Biochemist: The target is a tyrosine-protein phosphatase domain-containing protein from Tetrapoda.

Target sequence: MPVQSWIMIQGTLPTLHPQGPLPSTVAGFWQMVWENGCVVIVMLTSLAENGVKQCYHYWPDEGSNLYHIYEVNLVSEHIWCEDFLVRSFYLKNLQTNETRTVTQFNFLNWNDQGVPASTRSLLDFRRKVNKCYKGRSCPVIVHCRQV

Starting nanobody, numbered sequentially: QVQLQESGGGLVMTGGSLRLSCAVSGRTFSLPVMAWFRQAPGKEREFVSGMKLLNDRTYSADSVKDRFTISRDKTKNTVYLQMNSLKPEDTAVYYCAAAKIFIYELLYDPNAYDYWGQGTQVTVSS

Predicted structure:
Amino acid sequence: MPVQSWIMIQGTLPTLHPQGPLPSTVAGFWQMVWENGCVVIVMLTSLAENGVKQCYHYWPDEGSNLYHIYEVNLVSEHIWCEDFLVRSFYLKNLQTNETRTVTQFNFLNWNDQGVPASTRSLLDFRRKVNKCYKGRSCPVIVHCRQV
Amino acid sequence: QVQLQESGGGLVMTGGSLRLSCAVSGRTFSLPVMAWFRQAPGKEREFVSGMKLLNDRTYSADSVKDRFTISRDKTKNTVYLQMNSLKPEDTAVYYCAAAKIFIYELLYDPNAYDYWGQGTQVTVSS
């Protein structure tokens, strides 16, 4: 399982391990992000693999989407290498009109046993996650493919 | 180090077609977006068409969206601009560009692009 590979290298960060969001649970996912003050999402799957859907696309591909009272705006995507990319979102609570930045670190390439295609890439990925999280006490959200 | 090289420009009659190519070389596998810009004499560079390389989503300026199509060949590391129903106002130097970061709000802004080709001339005659 990719989550198990991640746990082996990540150390002792505070972490929440939700199931991957579904169309029926996506609003709850963003509510959890908001209510726990999360600033980092670690996504350990691609959206699709060999044409087979692995994870619901719970963020907008461009611009913004509304999930109940939470507006999520895709600010940027930065492809670091073939194995991972980083997305930045603005997450706005329409009831409070408060906006936060949430960063998603997405590692794409896993074999059938949940082992990363490149261990060096996964270690580099971890360093970027840790750098973004540094100095925080909120949980990191870690999820993989839909169950 | 990314290098972009355009080709396929030339002289064409009004109503004709032309396909531009942009060959991408160097360490190119981390580019999220590529686009075509054009610059007519005495004018600023303007966005023509772009592609988000992660999912092949395309974007085109309103003036060309029914006539120009951006596409790519992953195996050749090449991006294309198919230009149909050409008009004299399409006469310009066409540039291939790429950016290290996709930012939708800056898609049309040439200052958001990090790598540029040298350009290829397209001339559409009456």

Structural biologist: Every structure and every change in binding here is computed, not measured.

Biochemist: Does Y59H, in the binder's CDR2, improve binding to the target?

Structural biologist: Yes, it is predicted to. The starting design has no reliable pose, whereas this one docks with H59 hydrogen bonded to E62 in a target loop. The shorter histidine may place its donor better for that carboxylate, though there are no earlier contacts to compare. This becomes the baseline.

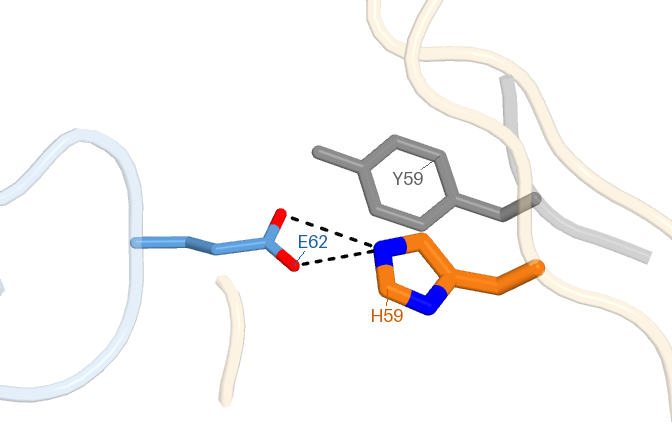
Y59H beside target E62, with the old side chain gray, the new one orange and target residues blue. Each close-up shows one of several predicted models, with close polar atoms joined by dashes; the description keeps to bonds found in a majority of the models.

Biochemist: Would you keep or drop a design with K52R in CDR2 and I101V in CDR3?

Structural biologist: Keep it; predicted binding improves, so both edits join the baseline. K52 hydrogen bonds to the target's D61 backbone and forms a salt bridge with its E77. R52 does the same, but also packs against and pairs with target E62, plausibly because its broad guanidinium can span neighboring acids. V101 rests on target H78 as isoleucine does, and binder F29 gains contact with target E82. This design alone can't divide the credit.

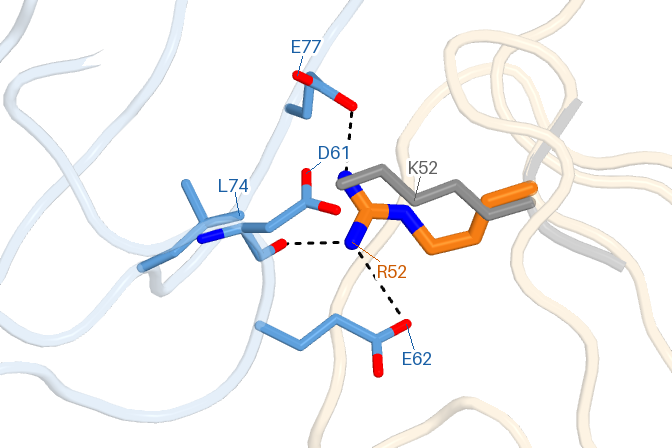
K52R with target D61, E62, L74 and E77.

Biochemist: What would you expect from Y104L, in CDR3?

Structural biologist: Expect stronger binding, probably. Both side chains lie against target E62, but with leucine, the binder's neighboring I103 gains packing on S76 in the target's strand. I infer that a smaller, nonaromatic residue lets CDR3 settle closer. L104 is carried forward.

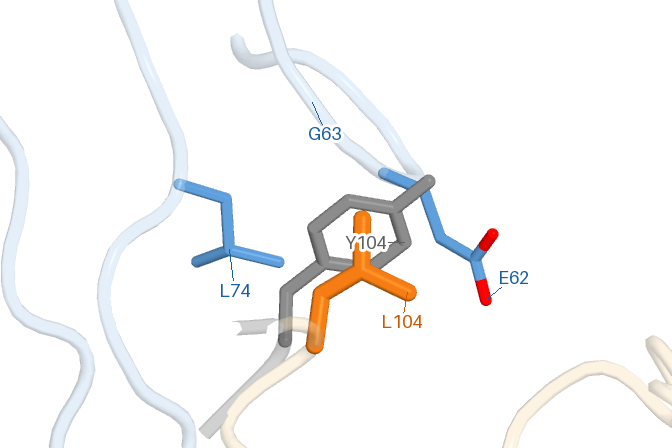
Y104L with target E62, G63 and L74.

Biochemist: With R52K, restoring the CDR2 lysine, is binding tightened or loosened?

Structural biologist: Loosened, by the look of the model. Lysine retains the links to the target's D61 backbone and E77 but gives up both the salt bridge and the packing with E62. Binder F102 also loses its packing on target E77. This isolates arginine's contribution and suggests that its shape matters as well as its charge. R52 stays.

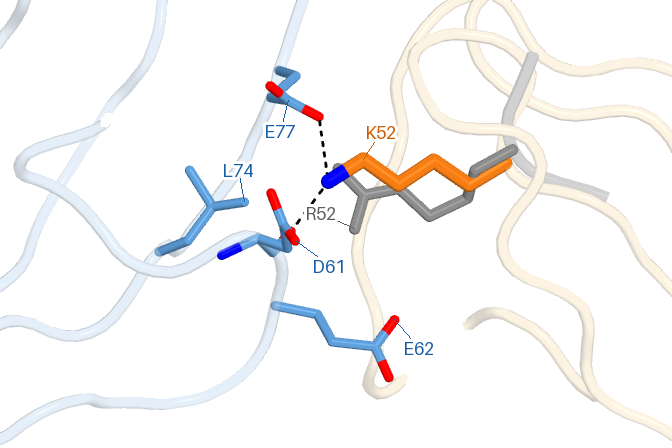
R52K with target D61, E62, L74 and E77.

Biochemist: Would F29Y, in CDR1, be a gain or a loss?

Structural biologist: Neither one, as predicted. Either ring lies against target I79, C81 and E82, where the strand runs into a loop. The added hydroxyl seems to find no partner and cause no trouble. The baseline retains F29.

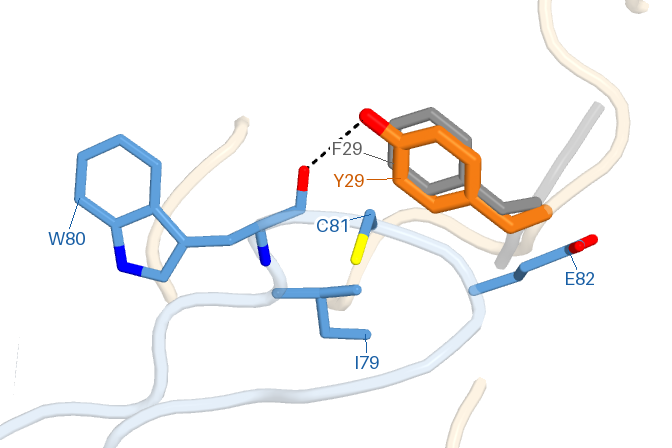
F29Y with target I79, W80, C81 and E82.

Biochemist: Can L54I, in CDR2, be regarded as beneficial?

Structural biologist: No, it is predicted to be strongly detrimental. L54 packs against target E77 and I79, while isoleucine only grazes E77. The two are equally large and hydrophobic, but isoleucine branches nearer the backbone, which probably keeps it from reaching the strand in this baseline's arrangement. L54 stays.

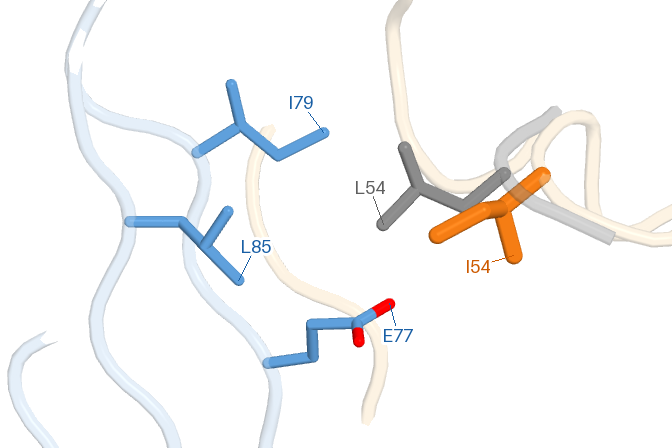
L54I with target E77, I79 and L85.

Biochemist: Does R52M in CDR2, together with V101M in CDR3, improve binding?

Structural biologist: No, it makes predicted binding far worse, and no dependable pose emerges. Methionine can't reproduce R52's salt bridges with target E62 and E77, and it is longer than the valine that sits on target H78. The lost charge is a plausible cause, but the edits can't be separated. Neither is kept.

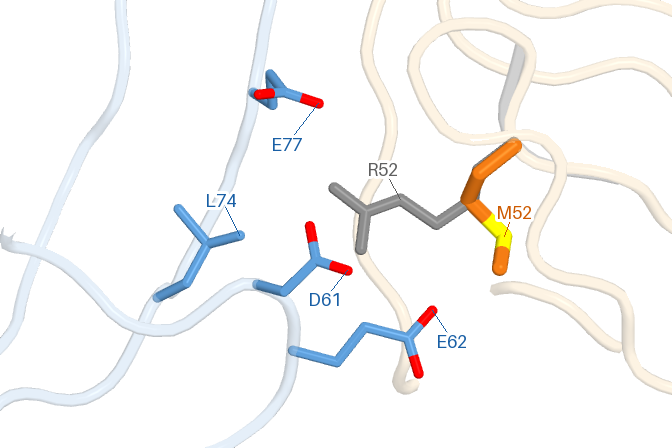
R52M laid onto the earlier design's pose, with target D61, E62, L74 and E77.

Biochemist: Would you keep or drop R52N?

Structural biologist: Drop it; predicted binding suffers badly. Short, neutral asparagine hardly reaches target D61, E62 or E77, all of which arginine engages. The damage spreads: binder R57 loses its salt bridge with E62, binder F102 loses its packing on E77, and binder N55 trades its hydrogen bond to the D61 side chain for one to the backbone. R52 appears to organize its neighbors around this acidic patch.

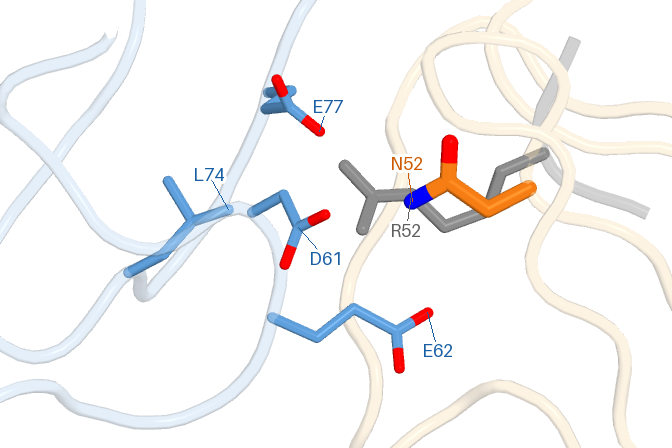
R52N with target D61, E62, L74 and E77.

Biochemist: What would you expect from F29V in CDR1 combined with H59R in CDR2?

Structural biologist: Expect much weaker binding, likely, with no trustworthy pose. The edits remove the ring lying on target I79, C81 and E82 and the histidine bonded to target E62. Arginine might seem a natural partner for glutamate, but it could be too long here, or valine could be responsible. I can't tell which, and the baseline stands.

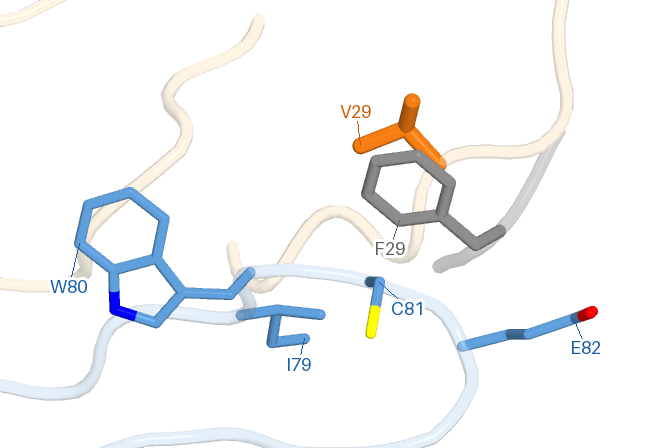
F29V laid onto the earlier design's pose, with target I79, W80, C81 and E82.

Biochemist: With R52E and L54F, both in CDR2, is binding tightened or loosened?

Structural biologist: Greatly loosened in the prediction, which fails to settle on a pose. Glutamate would bring negative charge to where arginine meets target D61, E62 and E77, so repulsion is likely. Phenylalanine might also crowd the spot where leucine meets target E77 and I79, but its own effect is unknown. Both edits are discarded.

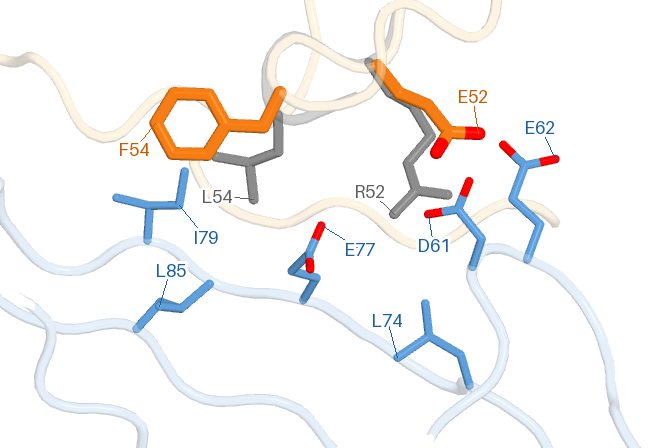
L54F and R52E laid onto the earlier design's pose, with target D61, E62, L74, E77, I79 and L85.

Biochemist: Would V101L, in CDR3, be a gain or a loss?

Structural biologist: A predicted loss. Leucine packs on target H78 just as valine does, yet over in CDR2, binder N55 loses its hydrogen bond to target D61. Perhaps leucine's different branching nudges the whole binder, although the local contacts don't explain the result. V101 stays.

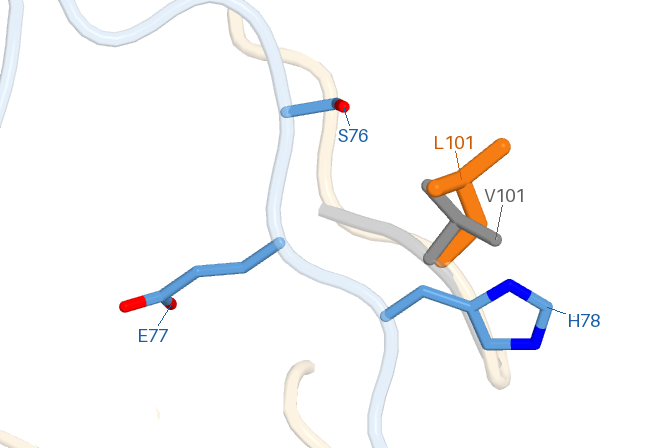
V101L with target S76, E77 and H78.

Biochemist: Can P32A, in CDR1, be regarded as beneficial?

Structural biologist: Yes, the prediction finds it beneficial, and A32 enters the baseline. Proline packs on target I79, while alanine only brushes E77 and I79. Binder F29 also loses its packing on I79, and binder L54 on both E77 and I79. These contacts don't account for an improvement. Removing proline's rigid ring may relax the loop, but that is conjecture.

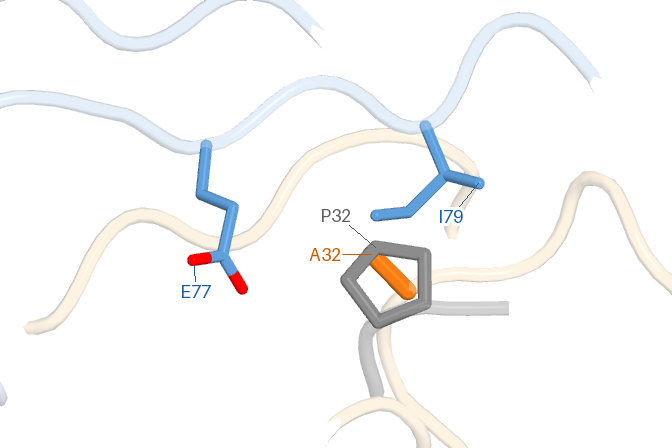
P32A with target E77 and I79.

Biochemist: Does L104F, in CDR3, improve binding?

Structural biologist: No, it makes predicted binding worse. Phenylalanine still lies against target E62, but binder F102 loses its packing on target L74. Leucine has now outdone both tyrosine and phenylalanine here, which suggests that an aromatic ring hinders the seating of nearby CDR3 residues. L104 stays.

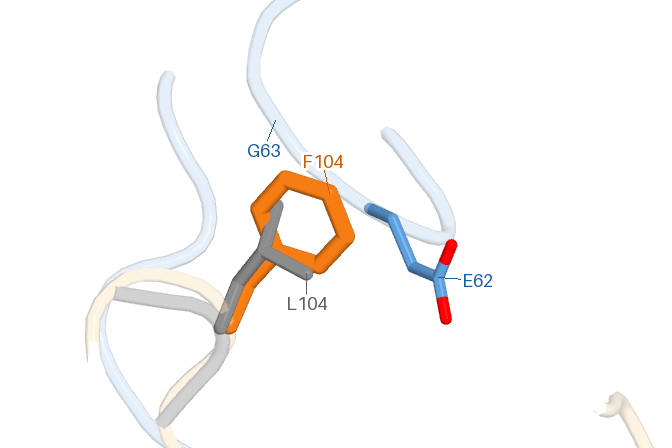
L104F with target E62 and G63.

Biochemist: Would you keep or drop L54I on the baseline that now has A32?

Structural biologist: Either way; predicted binding doesn't shift, so L54 remains. Leucine now makes only glancing contact with target E77, L85 and R87, and isoleucine packs on E77. The same edit is costly alongside P32, presumably because leucine has real packing to lose there. What a position tolerates can depend on its neighbors.

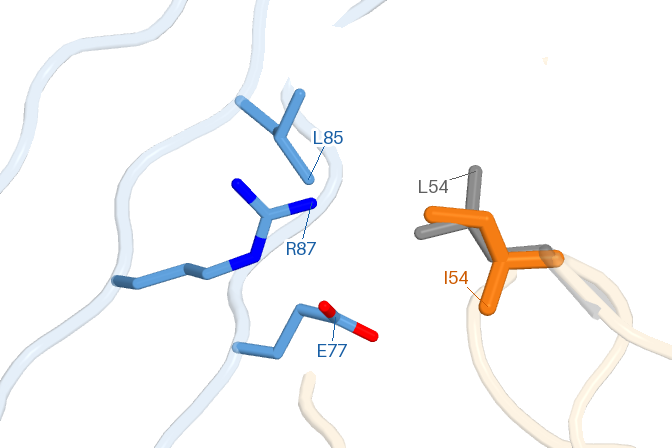
L54I with target E77, L85 and R87.

Biochemist: What would you expect from K100P, in CDR3?

Structural biologist: Expect roughly unchanged binding. Both residues make a backbone hydrogen bond with the backbone of target I79. Proline has no amide hydrogen, so its carbonyl must be the partner, and the lysine side chain seems dispensable. Binder F102 loses its packing on target L74 without evident cost, so that contact alone may not explain the L104F result. The baseline keeps K100.

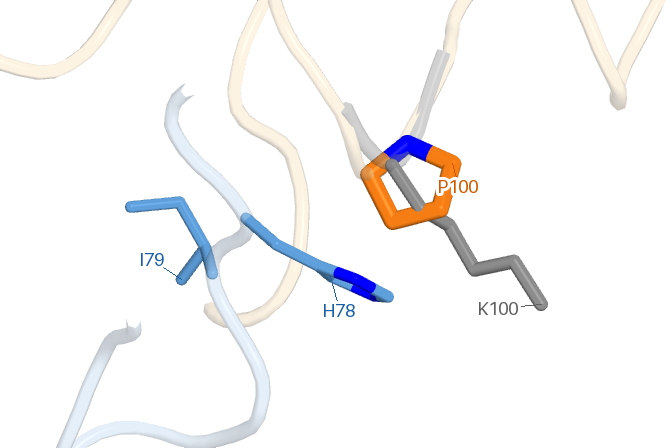
K100P with target H78 and I79.

Biochemist: With F29G in CDR1 and K100P in CDR3, is binding tightened or loosened?

Structural biologist: Tightened, by the look of the model, and both edits are kept. F29 only skims target I79, C81 and E82 in the baseline, whereas G29 forms a backbone hydrogen bond with the E82 backbone. Binder A32 gains packing on I79, P100 preserves the backbone bond to I79, and binder F102 again loses contact with target L74. Since K100P alone is neutral, the gain points to glycine, at least alongside proline. Shedding the side chain probably lets CDR1 approach the target's backbone.

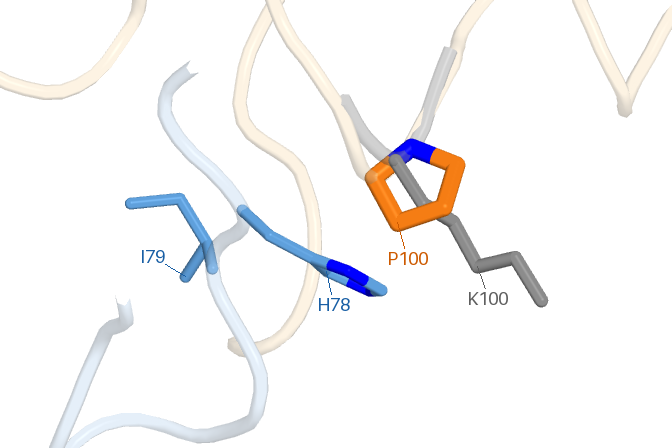
K100P with target H78 and I79.

Biochemist: Which design is best overall?

Structural biologist: That one, carrying F29G, P32A, K52R, Y59H, K100P, I101V and Y104L. It is predicted to bind far better than the start, with a confidently modelled interface.

Final sequence: QVQLQESGGGLVMTGGSLRLSCAVSGRTGSLAVMAWFRQAPGKEREFVSGMRLLNDRTHSADSVKDRFTISRDKTKNTVYLQMNSLKPEDTAVYYCAAAPVFILELLYDPNAYDYWGQGTQVTVSS

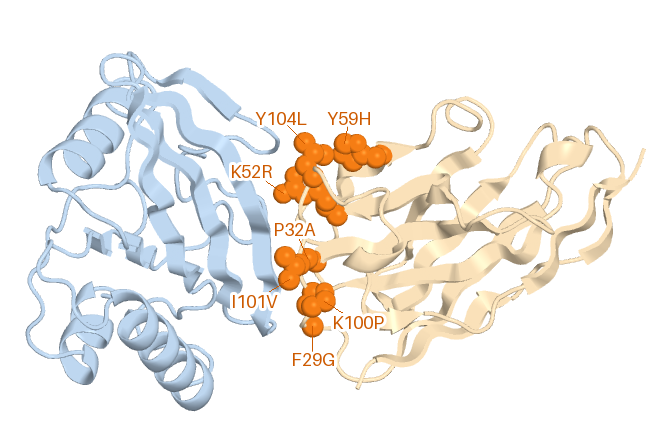
The whole final complex, with the target pale blue, the binder pale orange and side chains that differ from the start as orange spheres.

Biochemist: What does this target want from a binder?

Structural biologist: The predictions favor positive charge and hydrogen bond donors in CDR2, facing the target's acidic D61, E62 and E77. Arginine at binder position 52 is the best-supported requirement, as it engages that whole patch. Around it, R57 pairs with D61 and E62, N55 bonds to D61, and H59 bonds to E62.

They also favor CDR3 lying along the target's strand, with P100 and F102 making backbone bonds to I79 and E77. Compact valine at 101 suits target H78, I103 rests on S76, and F102 and leucine at 104 pack against E62. In CDR1, small residues work together, G29 reaching the target's E82 backbone and A32 its I79.

The predictions argue against lysine or asparagine at 52, leucine at 101, aromatic rings at 104, and isoleucine at 54 while P32 is present. Methionine or glutamate at 52 also looks risky, though each appears only with another edit. Beyond matching the acidic patch, the favored side chains seem to be those that leave the two backbones room to meet.